Changing a nanobody against a DUF977 family protein

The target is a DUF977 family protein from Enterobacteriaceae, and the sequence used here may be just one domain of it.

Target sequence: MEQSLKKRILKYIRIMQPVKLSTLLSDLNIDRESYYAATLFLRQERKIIQAGRFGIFAGDEAYMEWRAKHGRQINNNVP

The binder is a nanobody of 114 residues, which starts as: QVQLQESGGGLVQAGGSLRLSCAASGSISSADEVGWYRQAPGKQREFVAISDDEGLTYAGSVKGRFTISRDNAKNTVYLQMNSLEPEDTAVYYCNVYDAPVNYWGQGTQVTVSA

Structure prediction before any mutation:
Amino acid sequence: MEQSLKKRILKYIRIMQPVKLSTLLSDLNIDRESYYAATLFLRQERKIIQAGRFGIFAGDEAYMEWRAKHGRQINNNVP
Amino acid sequence: QVQLQESGGGLVQAGGSLRLSCAASGSISSADEVGWYRQAPGKQREFVAISDDEGLTYAGSVKGRFTISRDNAKNTVYLQMNSLEPEDTAVYYCNVYDAPVNYWGQGTQVTVSA
């Protein structure tokens, strides 16, 4: 069950990134507890990147490519 | 670099309360997520309480008993733990996530005796 949910979540993020957590939960019909329980190691291993207001990404490469295109547009919020 | 130091752990009787603190060496006001995790002997680390940009999430086993909070002026994250049970015995870890960087504390032991 965990293996199936982990794969569903990661596949969804890969397709929909950047995506807000609330949108992910609604689309997959899961709650926040289930999301955080299922993705703990994916998040620790940086296979899932949660970047706050920018949304959720499927890994460092995807996030860094997105950041490169969107630069330091938030410099007042980052030192 | 942000460094995290937990405090407030210890030995407590079942039904008791503890407040954990996690002091950060720098500003945490921009963090995308702050949270508490725990690891009992022989078990995998599990989330306890998470505060992200959209709200608070608690593990079912602690909901209603534990409260996460933070004080950005003091660069500190808290976990108020009430109605403690022996099953809450674990090393508790503070986490601050400022994407893509995870900061982890070294942990503080909480032991709940029957």
């Amino acid at each position: 069950m965990e293996q199936s949910l982990k794969k569903r979540i990661l596949k969804y993020i890969r397709i929909m990134q950047p995506v807000k957590l609330s949108t992910l939960l609604s689309d997959l019909n899961i709650d926040r507890e289930s999301y955080y329980a299922a993705t703990l190691f994916l998040r620790q291993e940086r296979k899932i990147i949660q970047a706050g207001r920018f949304g959720i990404f499927a890994g460092d490469e995807a996030y860094m490519e997105w950041r490169a295109k969107h630069g330091r547009q938030i410099n007042n919020n980052v030192p | 670099q942000v460094q995290l130091q937990e405090s407030g752990g210890g030995l407590v009787q079942a039904g008791g309360s503890l407040r954990l603190s996690c002091a950060a060496s720098g500003s945490i006001s921009s963090a995308d997520e702050v949270g508490w995790y725990r690891q009992a002997p022989g078990k995998q680390r599990e989330f306890v309480a998470i505060s992200d940009d959209e709200g608070l999430t608690y593990a079912g086993s602690v909901k209603g008993r534990f409260t996460i909070s933070r004080d950005n002026a003091k660069n500190t994250v808290y976990l108020q733990m009430n109605s403690l049970e022996p099953e809450d015995t674990a090393v508790y870890y503070c986490n601050v996530y400022d994407a893509p960087v995870n900061y982890w504390g070294q942990g503080t032991q909480v032991t709940v005796s029957a």

The site is mostly helical, with a short strand at target I49 to G52. It offers positive charges at K20, R32, R43 and R46, and nonpolar surface at Y36, L40 and Y63. Numbering is sequential along each chain and follows no antibody scheme. All structures and outcomes here are computed predictions, untested by experiment.

At the start, the binder's CDR1 loop meets the target strand, CDR2 reaches target K20, S22, R32 and Y36, and CDR3 lies by the strand and target Y63. Framework residues cover the target helix from E33 to Q44. Each design makes one change to the incumbent, the best design so far.

Consider D32L in CDR1, which is predicted to worsen binding greatly. The aspartate rests against target A51 and G52 and hydrogen bonds to the G52 backbone. A leucine side chain cannot make that bond, which may be why this binder has no reliable placement on the target.

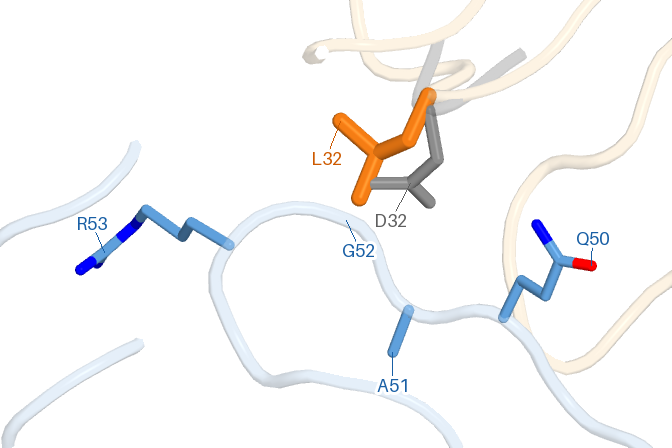
D32L beside target Q50, A51, G52 and R53, with the old side chain gray, the new one orange and target residues blue. Throughout, dashed lines are the polar contacts of just the one model drawn; only those that persist from model to model count as bonds in the text.

With V101R in CDR3, the modelled complex seems far more loosely bound. The valine has no steady target contact, and the variant's position is uncertain, so contacts do not explain the loss.

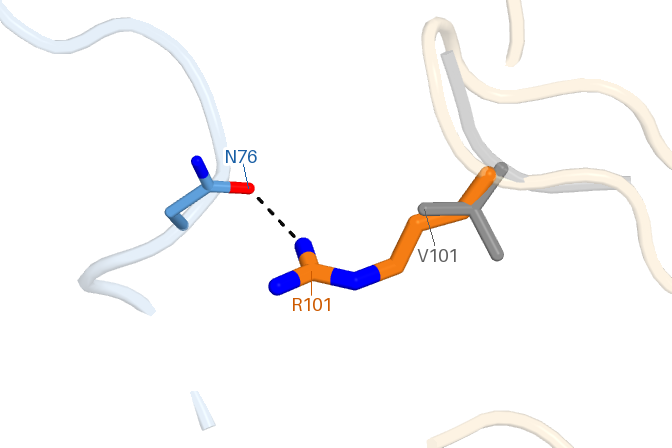
V101R with target N76.

Next comes E33A in CDR1, and the result is a tighter predicted binder than the incumbent. The glutamate forms a salt bridge with target R43 and a hydrogen bond with target Q50, while alanine makes no lasting contact. Elsewhere, binder E54 gains contact with target L21, binder P100 meets target R46, and binder Y97 bonds to the target Q50 backbone. Perhaps burying the glutamate costs more than its bonds repay, or its removal lets the loops settle. E33A is carried forward.

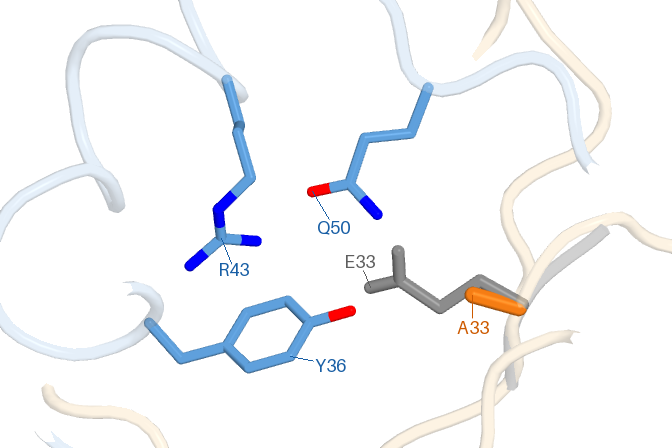
E33A with target Y36, R43 and Q50.

Within the binder, the D32N change sharply decreases predicted affinity. The aspartate's fit against target A51 and G52 gives way to an ill-defined complex. Asparagine is similar in size but neutral. Since leucine also fails, the charged carboxylate, a strong hydrogen bond acceptor, probably matters here.

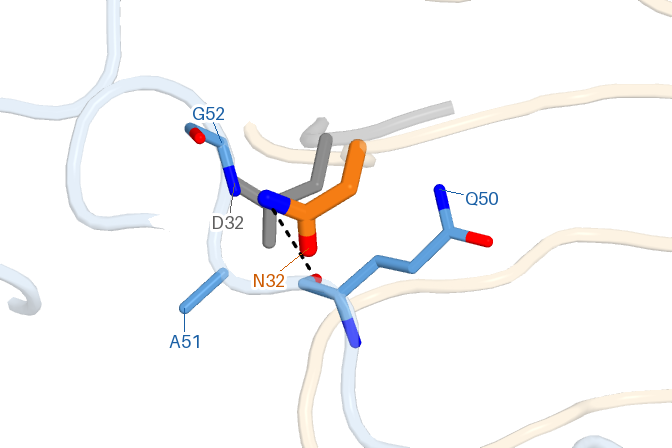
D32N with target Q50, A51 and G52.

Introducing A99F into CDR3 greatly lowers the expected affinity. Alanine sits against target A51, whereas the phenylalanine variant cannot be placed with confidence. The ring may be too large for the space beside the strand.

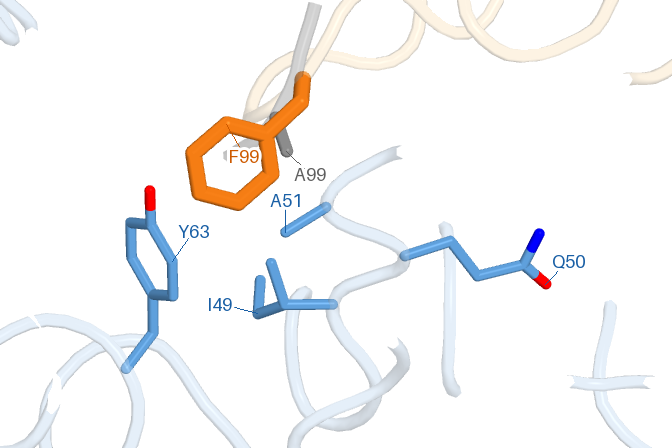
A99F with target I49, Q50, A51 and Y63.

In the D52T variant, the binder's predicted hold is much weaker. This CDR2 aspartate makes a salt bridge with target R32 and a hydrogen bond with target Y36, and threonine only grazes Y36. The backbones of binder E54 and L56 pick up bonds to target R32, but binder D53 loses target K20 and G52, and binder E54 also leaves K20. The aspartate seems to position the whole loop.

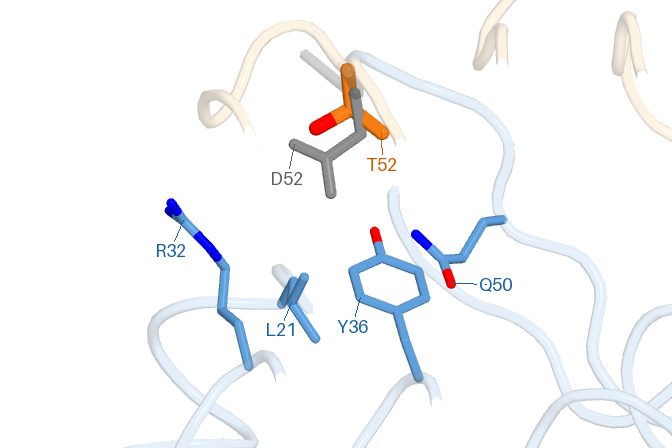
D52T with target L21, R32, Y36 and Q50.

Consider N102S in CDR3, which is predicted to improve binding. Asparagine only brushes target R43 and Q44, and serine has no consistent contact, so the contacts offer little explanation. A smaller side chain may simply be easier to accommodate. N102S joins E33A in the incumbent.

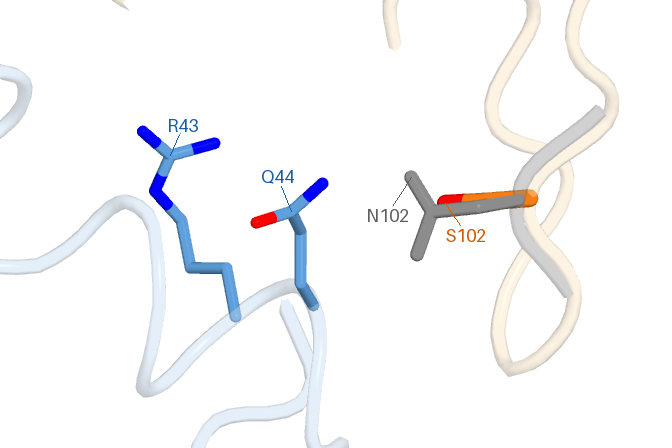
N102S with target R43 and Q44.

With I50M in CDR2, the computed complex seems much more loosely bound. Isoleucine lies against the ring of target Y36, and with methionine no dependable arrangement emerges. Both are hydrophobic, which suggests that the compact, branched shape counts too.

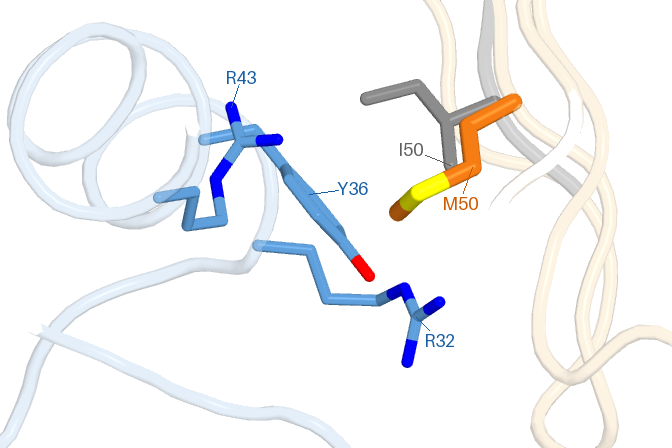
I50M laid onto the earlier design's pose, with target R32, Y36 and R43.

The next design, Y58L in CDR2, is a far looser predicted binder than the incumbent. The tyrosine makes only glancing contact with target E33, yet the leucine variant has no clear binding position. So faint a contact does not account for this, and the ring may instead support the nanobody's own structure.

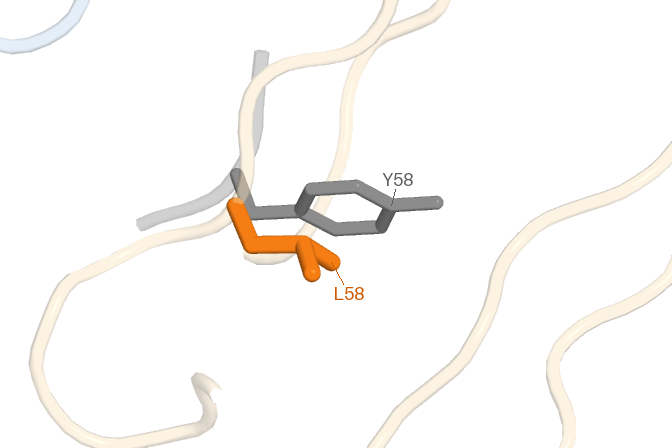
Y58L, with no target residue close enough to be drawn.

Within CDR3, the Y97D change increases predicted affinity. Tyrosine leans on target Q50 and bonds to its backbone, while aspartate forms a salt bridge with target R46. Binder A99 now reaches target Y63 and binder S102 reaches target R46, although binder P100 loses target I49. Pairing the arginine with an acid appears to be worth more than the ring's contacts. Y97D is kept alongside E33A and N102S.

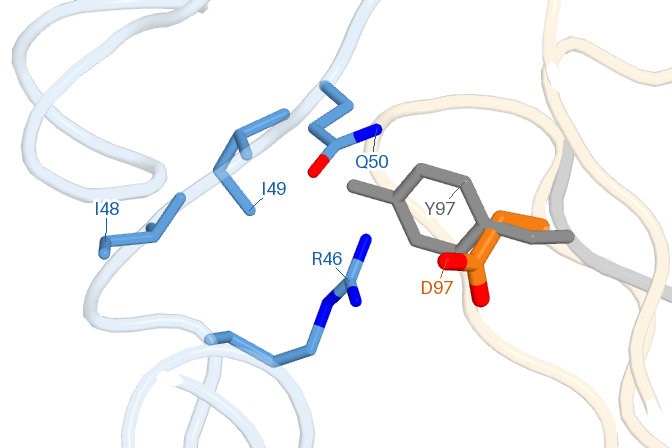
Y97D with target R46, I48, I49 and Q50.

Introducing D97R at the same position greatly decreases modelled affinity. The salt bridge to target R46 is replaced by contact with target Q50. Binder D32 also loses target A51 and its bond to target G52, and binder D53 loses its bridge to target K20. A long, positive side chain near target R46 plausibly pushes the binder out of register.

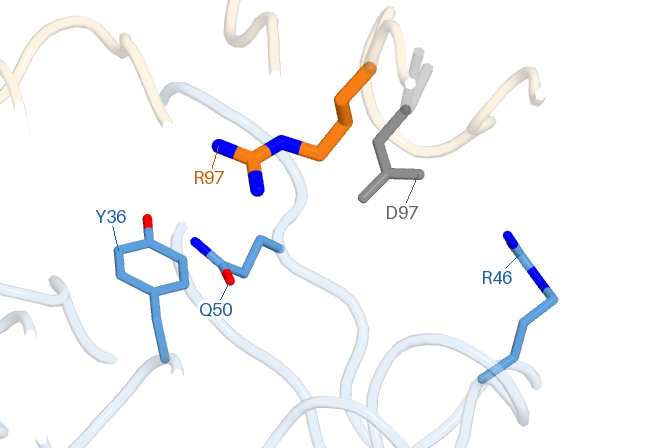
D97R with target Y36, R46 and Q50.

In the D53L variant, the binder's computed hold is far weaker. Leucine keeps this CDR2 position's contact with target G52 but cannot form its salt bridge with target K20. Binder E54 also parts from K20, and binder D97 loses its bridge to target R46. The charge pair thus seems to steady more than its immediate surroundings.

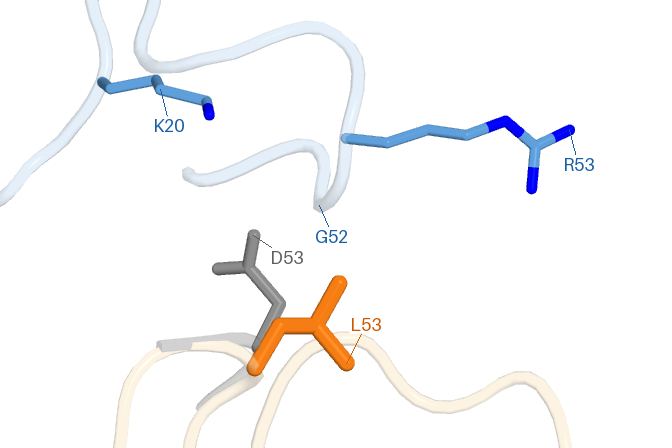
D53L with target K20, G52 and R53.

Consider S102N, a return to the starting residue, which is predicted to worsen binding. Serine now rests against target R46, whereas asparagine only skims target R43. This agrees with the earlier comparison, so serine is preferred with either tyrosine or aspartate at binder position 97.

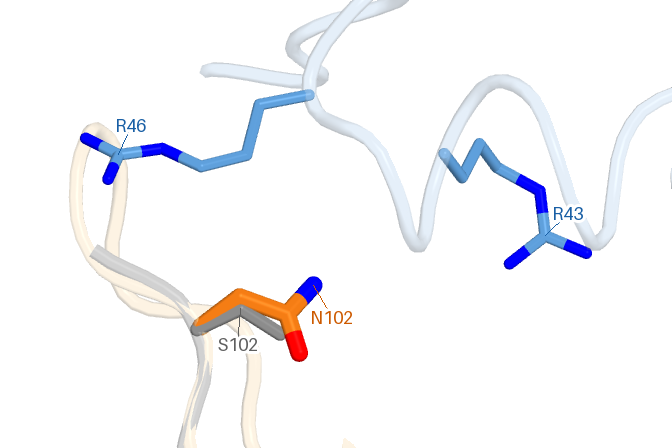
S102N with target R43 and R46.

With T57N in CDR2, the predicted complex seems far more loosely bound. Threonine hydrogen bonds to target R32 and nestles against both R32 and Y36, while the asparagine variant finds no convincing placement. Asparagine can also form hydrogen bonds, so the small branched shape, with hydroxyl and methyl side by side, is probably what fits.

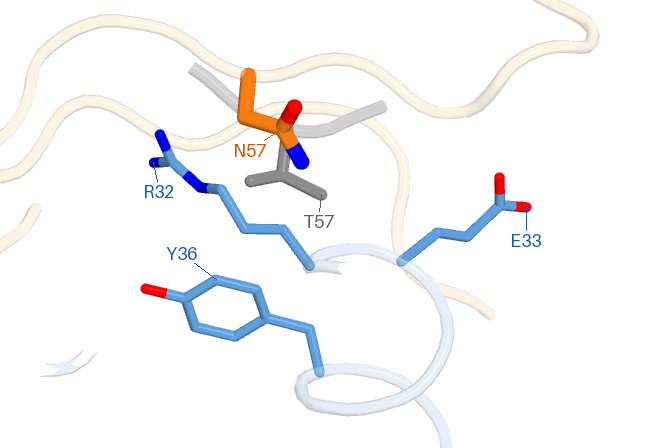
T57N with target R32, E33 and Y36.

Now D52L is evaluated, and it gives a much looser predicted binder than the incumbent. Leucine can reproduce neither the salt bridge to target R32 nor the hydrogen bond to target Y36, and the complex becomes uncertain. Together with the threonine result, this points to a need for negative charge here.

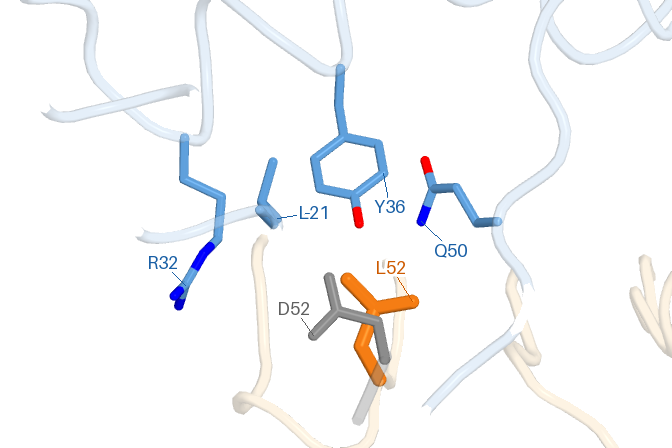
D52L with target L21, R32, Y36 and Q50.

Within the binder, the D97E change leaves predicted affinity about the same. Both acids form the salt bridge with target R46, suggesting that charge matters more than length at this position. The incumbent keeps D97.

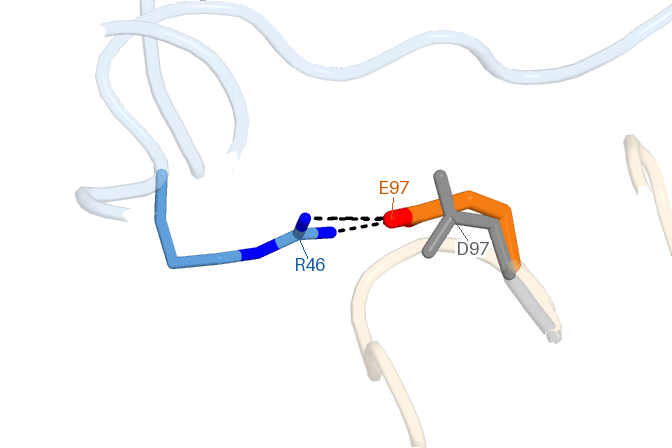
D97E with target R46.

The best design overall carries E33A, Y97D and N102S. It is predicted to bind far better than the starting nanobody, and its interface is modelled with confidence.

Final sequence: QVQLQESGGGLVQAGGSLRLSCAASGSISSADAVGWYRQAPGKQREFVAISDDEGLTYAGSVKGRFTISRDNAKNTVYLQMNSLEPEDTAVYYCNVDDAPVSYWGQGTQVTVSA

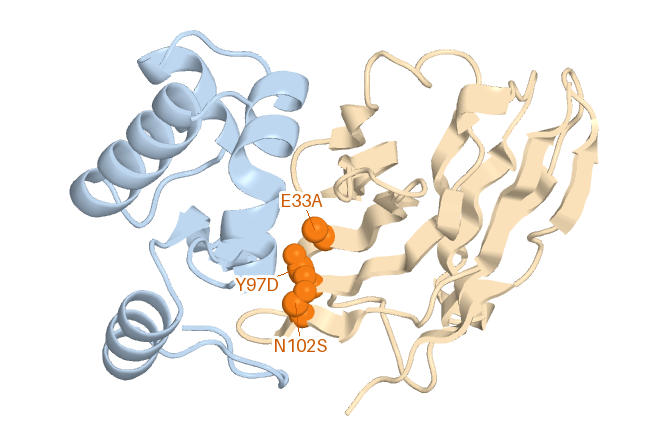
The whole final complex, with the target pale blue, the binder pale orange and side chains that differ from the start as orange spheres.

The predictions favor a binder that meets this target's positive charges with well-placed acids: D52 for target R32, D53 for target K20, and aspartate or glutamate at 97 for target R46. They also favor binder D32 against the target G52 backbone, and the branched binder residues I50 and T57 against target Y36. Binder Y37, F47, E54 and P100 contribute contacts as well, though no change tests them.

Small side chains are favored at binder positions 33, 99 and 102, even though alanine at 33 gives up a salt bridge. Binder Y58 and V101 are best kept despite having little direct contact. The changes to avoid, on these predictions, are neutral replacements for the binder's aspartates at 32, 52 and 53, a bulky ring at 99, and arginine at 97 or 101.